User: The target is translation initiation factor SUI1 from Piroplasmida, possibly one domain of it: MPLEFDITGVTDPFSHSGGSEKGRNNCSSNFVHIRNQQRNGRKSVTTVQGLQDTLDLKKVVRALKKEFSCNGTVISHPEYGPIIQLQGDKRHDVVNFLERENLCSSDQIRLHGA

The starting antibody Fv, numbered sequentially along each chain, is: VH: QVQLQESGPGLVKPSETLSLTCTVSGFTRSNLFVHWVRQAPGKGLEWLGVIDLNGPAHYNTPFTSRLTISVDTSKNQFSLKLSSVTAADTAVYYCARLVTVYVSHWGQGTLVTVSS VL: EIVLTQSPDFQSVTPKEKVTITCRASQSVGLTLHWYQQKPDQSPKLLIKHADLLMSGIPSRFSGSGSGTDFTLTINSLEAEDAATYYCQQSWDPDRTFGQGTKLEIK

Folding the sequences together gives this model.
């Protein structure tokens, strides 16, 4: 079931280009990183890093958990900001979800191998 | 039924500005991204840039001095302007949603010829 | 700039045979590489996204594989309608790039 709420309705005019230096211009605002990390044996965690600050990530995680029937949470990282964690290797499922729900541009996604 | 349609003059004189419009119909979303891609006759695809409804645009590096991509959200129109054109800019120009969930969405393309 | 080099540039192929097209990236793009088909006088069509995710409505004879710098598009049993030019495209770098294309013809 797709998301039915407007989670991108807030626009920050300062998110437009103005200063192009600082690493935030391309590294944090232009890419969403999806990784899978093997924890032990058959268990792994999928992480999603770099979604826009304007998104309500707790609502996004609730939808992901319901759609994929898995555990998940949002953690706060001092340097990388909020990171979604999902149980299992959900990389392809997350790619499809984010693109379908228009939560980021499909070519903003850096899908990592192993 | 999402549709993208390019429009604009088919002939542009050297040194002038090529100006195209892409109209998007069939959906409205806060994170609609539109890419511009061109293809010279008999040649491959060349990516020009991308913009969403919130801006700003990102331009392919070789074009940063000549290319402007913009959006008019009240009209659902995306614009491309390429200044100081030469014959090397003769191409079919496409607007597109480059990577999508199910089906690729490309306009049908419009040929722009740069000639005296 | 990430350069994508396809091989071969051109191939004439007998129907029902297996066709393999490669794409080599000048630096790693993870899994963030896509394949397009373009038939004469048509717009490109996305076949495979993110290395191996087949798009809806694309025949299962098409498949993709690879990661990092080396990627492959495979057509397991070529059909006459598969005569087209095929492009890889990466979106790992903010400057997106396409490969130079591989033209397939039917013998």
């Amino acid at each position: 079931m797709p998301l039915e709420f407007d989670i991108t309705g807030v626009t920050d005019p300062f998110s437009h280009s103005g200063g192009s230096e600082k690493g935030r211009n391309n590294c944090s605002s232009n890419f969403v990183h999806i990784r899978n990390q093997q924890r032990n044996g058959r268990k792994s965690v999928t992480t999603v890093q770099g979604l826009q600050d304007t998104l309500d990530l707790k609502k996004v995680v609730r939808a992901l958990k319901k759609e994929f029937s898995c555990n998940g949470t949002v953690i706060s990282h001092p340097e990388y900001g909020p990171i979604i964690q999902l149980q299992g290797d959900k990389r392809h499922d997350v790619v499809n979800f984010l693109e379908r729900e228009n939560l980021c541009s499909s070519d903003q996604i850096r899908l990592h191998g192993a | 039924q999402v549709q993208l349609q390019e429009s604009g003059p088919g002939l542009v004189k050297p040194s002038e500005t090529l100006s195209l419009t892409c109209t998007v119909s069939g959906f409205t979303r806060s994170n609609l991204f539109v890419h511009w891609v061109r293809q010279a006759p008999g040649k491959g695809l060349e990516w020009l840039g991308v913009i969403d409804l919130n801006g700003p645009a990102h331009y392919n590096t070789p074009f940063t001095s000549r290319l402007t991509i913009s959006v008019d959200t009240s009209k659902n129109q995306f614009s491309l302007k390429l200044s100081s054109v030469t014959a090397a800019d003769t191409a079919v120009y496409y607007c597109a949603r480059l990577v999508t969930v199910y089906v690729s969405h490309w306009g049908q393309g419009t040929l722009v010829t740069v000639s005296s | 700039e990430i350069v994508l080099t396809q091989s071969p540039d051109f191939q004439s192929v007998t129907p029902k045979e297996k066709v393999t097209i490669t794409c080599r990236a000048s630096q790693s793009v993870g899994l963030t590489l896509h394949w397009y088909q373009q038939k004469p006088d048509q717009s490109p069509k996305l076949l495979i996204k993110h290395a191996d995710l087949l798009m809806s409505g694309i025949p299962s004879r098409f498949s993709g594989s690879g990661s990092g710098t080396d990627f492959t598009l495979t057509i397991n049993s070529l059909e006459a309608e598969d005569a087209a030019t095929y492009y890889c495209q990466q979106s790992w770098d903010p400057d997106r790039t396409f490969g130079q294309g591989t033209k397939l013809e039917i013998k």

Reply: All structures and binding effects discussed here are predicted, not measured.

User: Light-chain Leu31 touches target Leu111 through Gly113, Asp52 grazes target His92, and Trp92 lies against target Arg110 and His112. Would light-chain p.Leu31Ile, p.Asp52Gly and p.Trp92Tyr together alter binding?

Reply: Yes, predicted binding is far weaker, so the start remains the running best. No reliable pose emerges. Disturbed packing around target His112 is plausible, but no single change can be blamed.

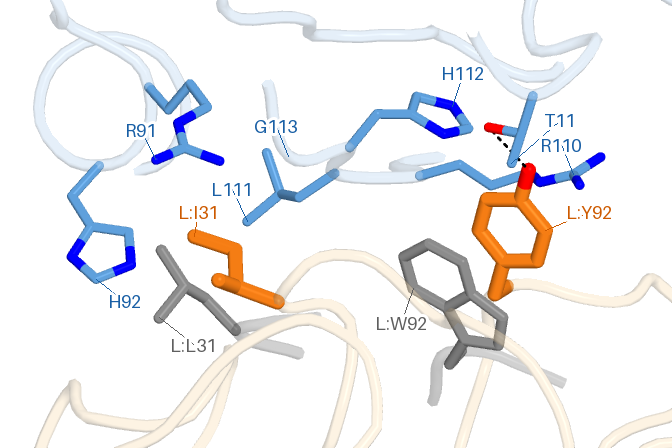
Light-chain p.Trp92Tyr and p.Leu31Ile near target Arg110 through Gly113, with old side chains gray, new ones orange and target residues blue. Dashes in these pictures mark polar contacts in a single prediction; the discussion ignores those that don't recur across predictions.

User: In CDR-L1, light-chain Thr32 hydrogen-bonds to the backbone of target Leu111. Does p.Thr32Asn enhance binding?

Reply: Yes, it enhances predicted binding and joins the running best. Asparagine keeps that bond and also packs against target Arg110 and Leu111, probably because its amide reaches farther along the strand.

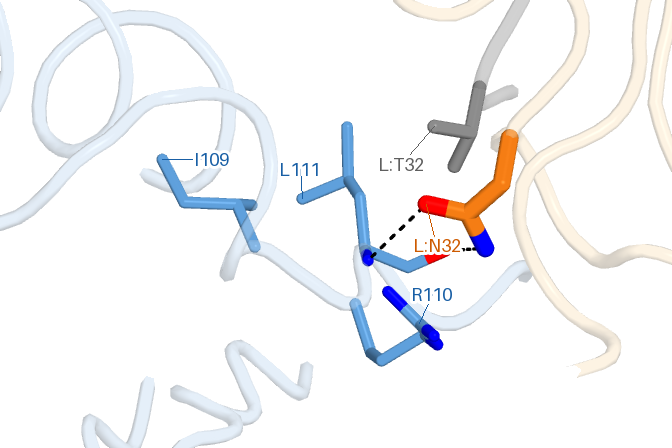
Light-chain p.Thr32Asn beside target Ile109, Arg110 and Leu111.

User: Heavy-chain Asn31 touches target Cys104 and Ser105, while light-chain Ser91 skims target Arg110. Should heavy-chain p.Asn31Tyr with light-chain p.Ser91Thr and p.Asn32Asp, replacing that new asparagine, bind worse?

Reply: Yes, far worse in the prediction, with no dependable pose. Tyrosine may crowd the target loop, and aspartate lacks asparagine's hydrogen-bond donor, but their effects cannot be separated.

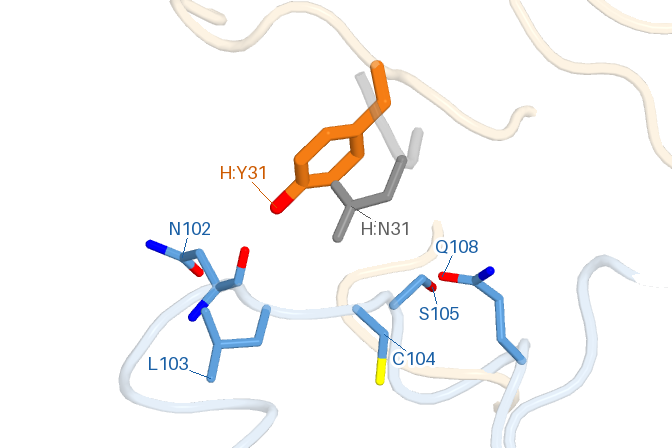
Heavy-chain p.Asn31Tyr, laid onto the earlier pose, near target Asn102, Cys104 and Ser105.

User: Heavy-chain Phe33, in CDR-H1, rests on target Ser105 and Gln108. After p.Phe33His, how well does the antibody bind?

Reply: Less well than before, the prediction suggests. Histidine keeps only target Ser105, and heavy-chain His35 loses its packing against target Asp107. The smaller, more polar ring probably covers this patch less fully.

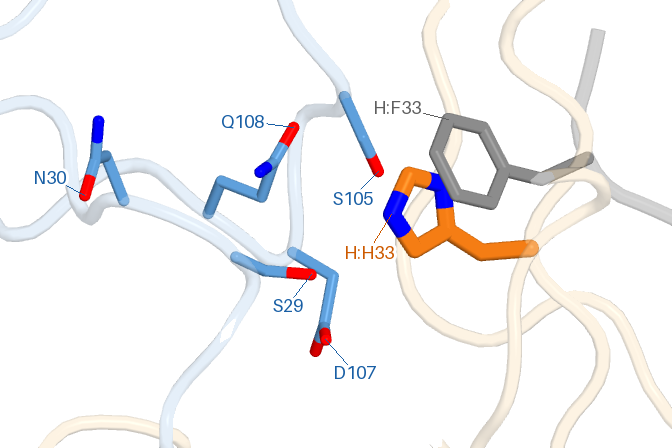
Heavy-chain p.Phe33His facing target Ser105, Asp107 and Gln108.

User: Nearby, heavy-chain His35 hydrogen-bonds to target Asp107. Comment on whether p.His35Arg favours or disfavours binding.

Reply: It strongly disfavours predicted binding, and the antibody cannot be placed with confidence. Although arginine complements aspartate's charge, it may be too long for the space histidine occupies.

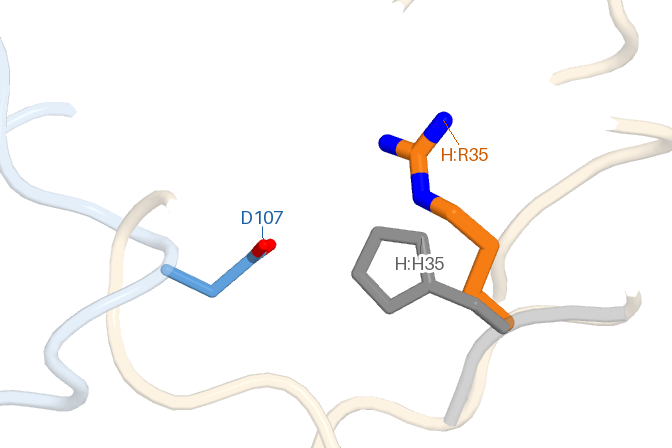
Heavy-chain p.His35Arg, laid onto the earlier pose, beside target Asp107.

User: Return to heavy-chain Phe33, against target Ser105 and Gln108. Say whether p.Phe33Gln raises binding.

Reply: It doesn't; it lowers computed binding. Glutamine only brushes target Ser105, Asp107 and Gln108. Together with the histidine result, this suggests that a broad, nonpolar ring suits the site.

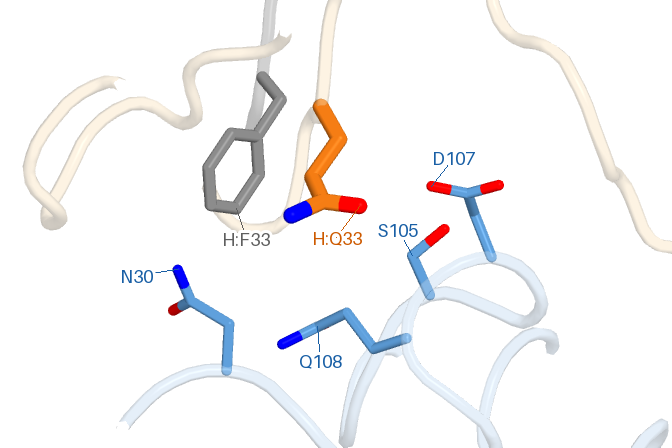
Heavy-chain p.Phe33Gln near target Ser105, Asp107 and Gln108.

User: Light-chain Lys49 grazes target Ser106, Asp52 hydrogen-bonds to target His92, and Arg96 forms a salt bridge with target Asp107. Would light-chain p.Lys49Tyr, p.Asp52Tyr and p.Arg96Asn leave binding any different?

Reply: No, predicted binding is essentially the same, and the running best stands. Light-chain Tyr49 hydrogen-bonds to target Asn96 and Tyr52 leans on target His92, while the salt bridge disappears. Gains may offset losses.

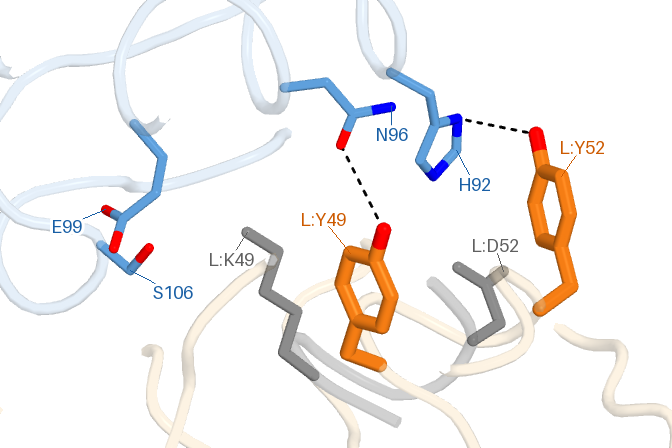
Light-chain p.Lys49Tyr and p.Asp52Tyr with target His92, Asn96, Glu99 and Ser106.

User: Light-chain Asp93, in CDR-L3, scarcely reaches target Arg110. Does p.Asp93Tyr enhance binding?

Reply: No, modelled binding is about level, so the change is not kept. The tyrosine and light-chain Trp92 both gain contact with target Pro13, but touching this loop apparently adds little.

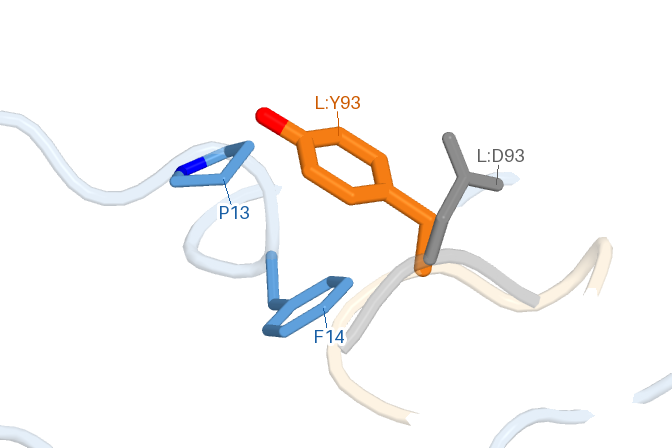
Light-chain p.Asp93Tyr near target Pro13 and Phe14, with the old binder laid onto the new pose.

User: In CDR-L2, light-chain Asp52 hydrogen-bonds to target His92. Should a candidate with p.Asp52Ser bind worse than the running best?

Reply: No, it is expected to bind better and becomes the running best. Serine hardly meets target His92, while heavy-chain Phe33 gains packing against target Asp107. That packing also appears in the previous two candidates without benefit, so the contacts do not explain the improvement.

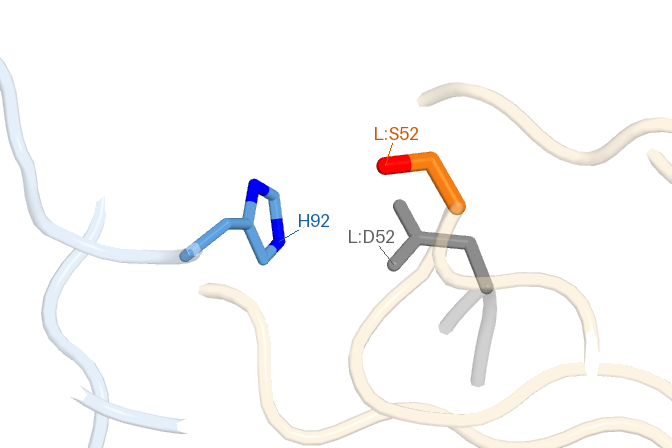
Light-chain p.Asp52Ser beside target His92.

User: Heavy-chain Tyr59 contacts target Asn25, heavy-chain Val99 touches target Ser106, and light-chain Ser91 bonds through its backbone to target Arg110. How is binding after heavy-chain p.Tyr59Thr and p.Val99Thr with light-chain p.Ser91Trp?

Reply: It is predicted to be far weaker. The tryptophan keeps the backbone bond and presses on target Ser106 and Asp107, but the pose shifts and both threonines make little or no contact. Its bulk may displace the heavy chain, though no change is isolated.

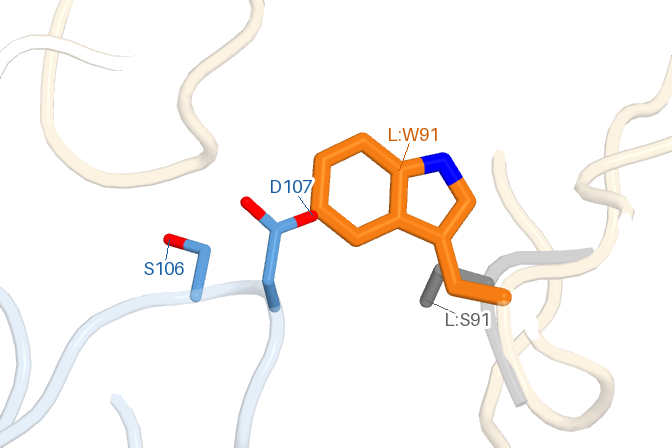
Light-chain p.Ser91Trp near target Ser106 and Asp107.

User: In CDR-L1, light-chain Leu31 pairs backbones with target Leu111 and packs against it and target Gly113. Does p.Leu31Asp favour or disfavour binding?

Reply: It heavily disfavours modelled binding, leaving no trustworthy pose. A short, charged side chain is probably a poor substitute for leucine against this nonpolar patch.

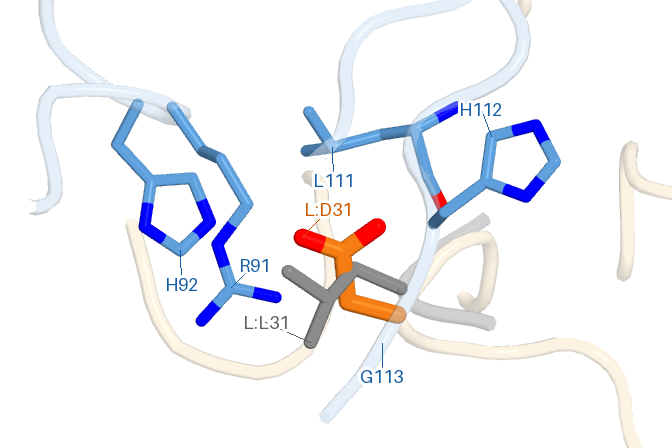
Light-chain p.Leu31Asp, laid onto the earlier pose, near target Leu111, His112 and Gly113.

User: Heavy-chain Arg29 touches target Asn102, Pro56 skims target Asn26, and Val103 has no lasting target contact. Say whether heavy-chain p.Arg29Ser, p.Pro56Asn and p.Val103Gly together raise binding.

Reply: They do in the prediction, and all three enter the running best. Heavy-chain Ser29 hydrogen-bonds to target Asn102, while heavy-chain Asn56 packs against target Asn26 and heavy-chain Ala57 pairs backbones with it. Removing proline may let CDR-H2 settle against that loop, but the credit belongs to the set.

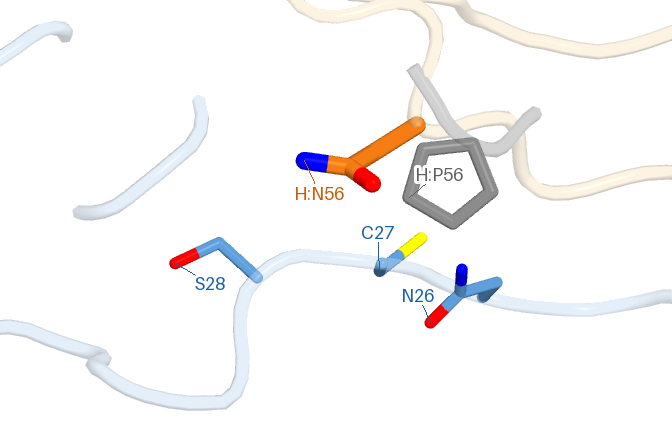
Heavy-chain p.Pro56Asn beside target Asn26, Cys27 and Ser28.

User: Light-chain framework residue Lys49 now hydrogen-bonds to target Asn96 and forms a salt bridge with target Glu99. Would p.Lys49Asn make the antibody bind any differently?

Reply: No, computed binding hardly moves, and lysine stays. Asparagine loses both interactions, which may be worth little because water competes for them. Heavy-chain Val101 also gains contact with target Val95, possibly compensating.

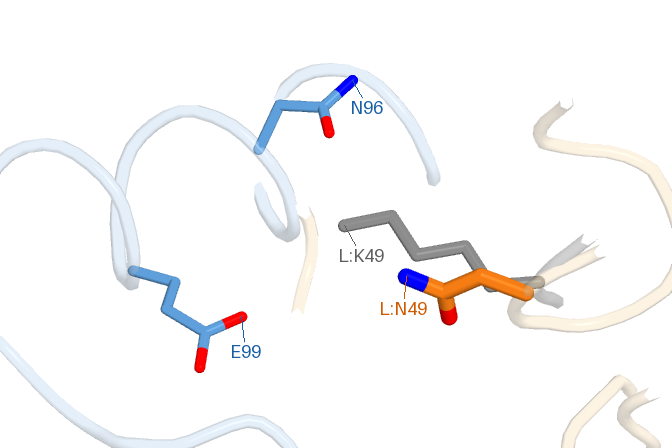
Light-chain p.Lys49Asn near target Asn96 and Glu99.

User: Light-chain Leu31 currently spans target Leu111, His112 and Gly113. Does p.Leu31Ala enhance binding?

Reply: No, it greatly reduces predicted binding. Alanine retains the backbone bond and packing with target Leu111 but misses the other two residues, and some contacts elsewhere vanish. Leucine's bulk therefore seems to matter beyond backbone pairing.

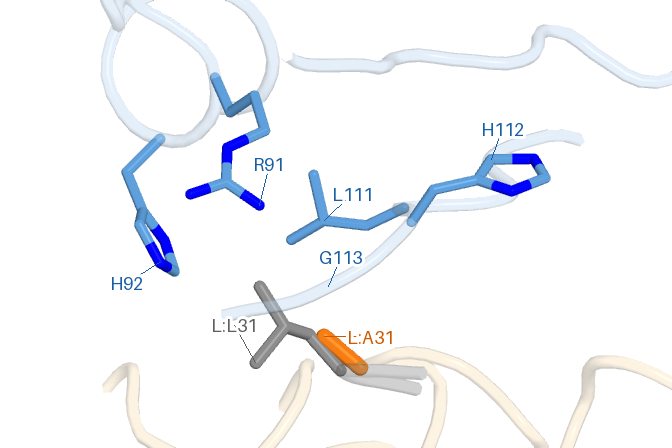
Light-chain p.Leu31Ala facing target Leu111, His112 and Gly113.

User: Light-chain Ser52 only brushes target His92. Should p.Ser52Thr bind worse than the running best?

Reply: No, it is expected to bind about the same, so serine stays. Threonine restores a hydrogen bond to target His92, while light-chain Leu31 loses contact with target His112. As with aspartate, that bond brings no evident advantage.

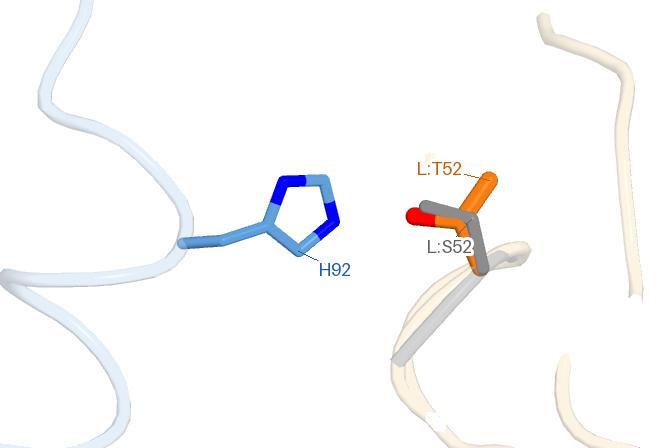
Light-chain p.Ser52Thr beside target His92.

User: Heavy-chain Phe33 covers target Ser105, Asp107 and Gln108, heavy-chain Val99 meets target Ser106, and light-chain Trp92 touches target Pro13, Arg110 and His112. After heavy-chain p.Phe33Lys and p.Val99Tyr with light-chain p.Trp92His, how well does this candidate bind?

Reply: Far less well, by prediction. The tyrosine adds a hydrogen bond to target Asp107, but the lysine misses target Gln108 and the histidine merely grazes target Arg110. Lost aromatic packing probably outweighs the new bond, though individual effects remain unknown.

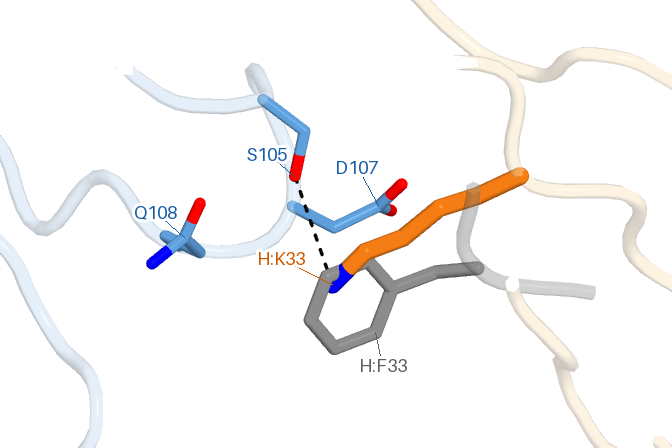
Heavy-chain p.Phe33Lys near target Ser105, Asp107 and Gln108.

User: Which candidate is best overall?

Reply: It carries light-chain p.Thr32Asn and p.Asp52Ser with heavy-chain p.Arg29Ser, p.Pro56Asn and p.Val103Gly. Its predicted binding is far better than the start's, with moderate confidence in the interface.

Its sequence is: VH: QVQLQESGPGLVKPSETLSLTCTVSGFTSSNLFVHWVRQAPGKGLEWLGVIDLNGNAHYNTPFTSRLTISVDTSKNQFSLKLSSVTAADTAVYYCARLVTVYGSHWGQGTLVTVSS VL: EIVLTQSPDFQSVTPKEKVTITCRASQSVGLNLHWYQQKPDQSPKLLIKHASLLMSGIPSRFSGSGSGTDFTLTINSLEAEDAATYYCQQSWDPDRTFGQGTKLEIK

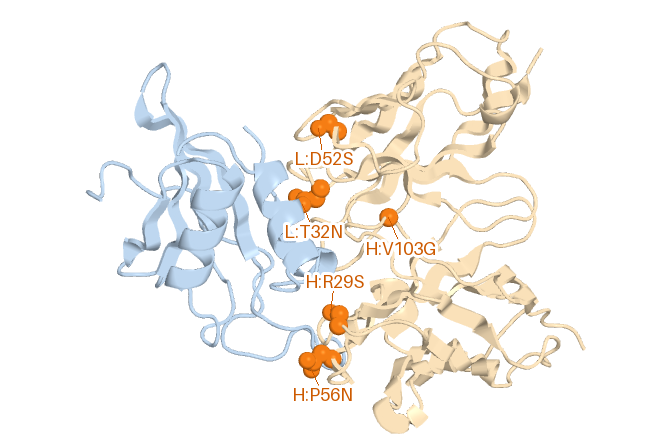
The whole final complex, with the target pale blue, the binder pale orange and side chains differing from the start as orange spheres.

User: What does this target want from a binder?

Reply: Along target Arg110 through Gly113, the predictions favour a bulky nonpolar leucine at light-chain 31 and a hydrogen-bonding asparagine at light-chain 32. Light-chain Trp92 also looks useful, though the evidence comes only from combined changes.

Around target Ser105 through Gln108, they favour the nonpolar ring of heavy-chain Phe33 and the compact hydrogen-bonding ring of heavy-chain His35. A small, neutral serine or threonine suits light-chain 52, and heavy-chain Ser29, Asn56 and Gly103 help as a group.

They argue against shrinking or charging light-chain Leu31, making heavy-chain Phe33 polar, or putting arginine at heavy-chain 35. Close fit at these two patches appears to matter more to predicted binding than polar bonds to the target helix bearing His92, Asn96 and Glu99.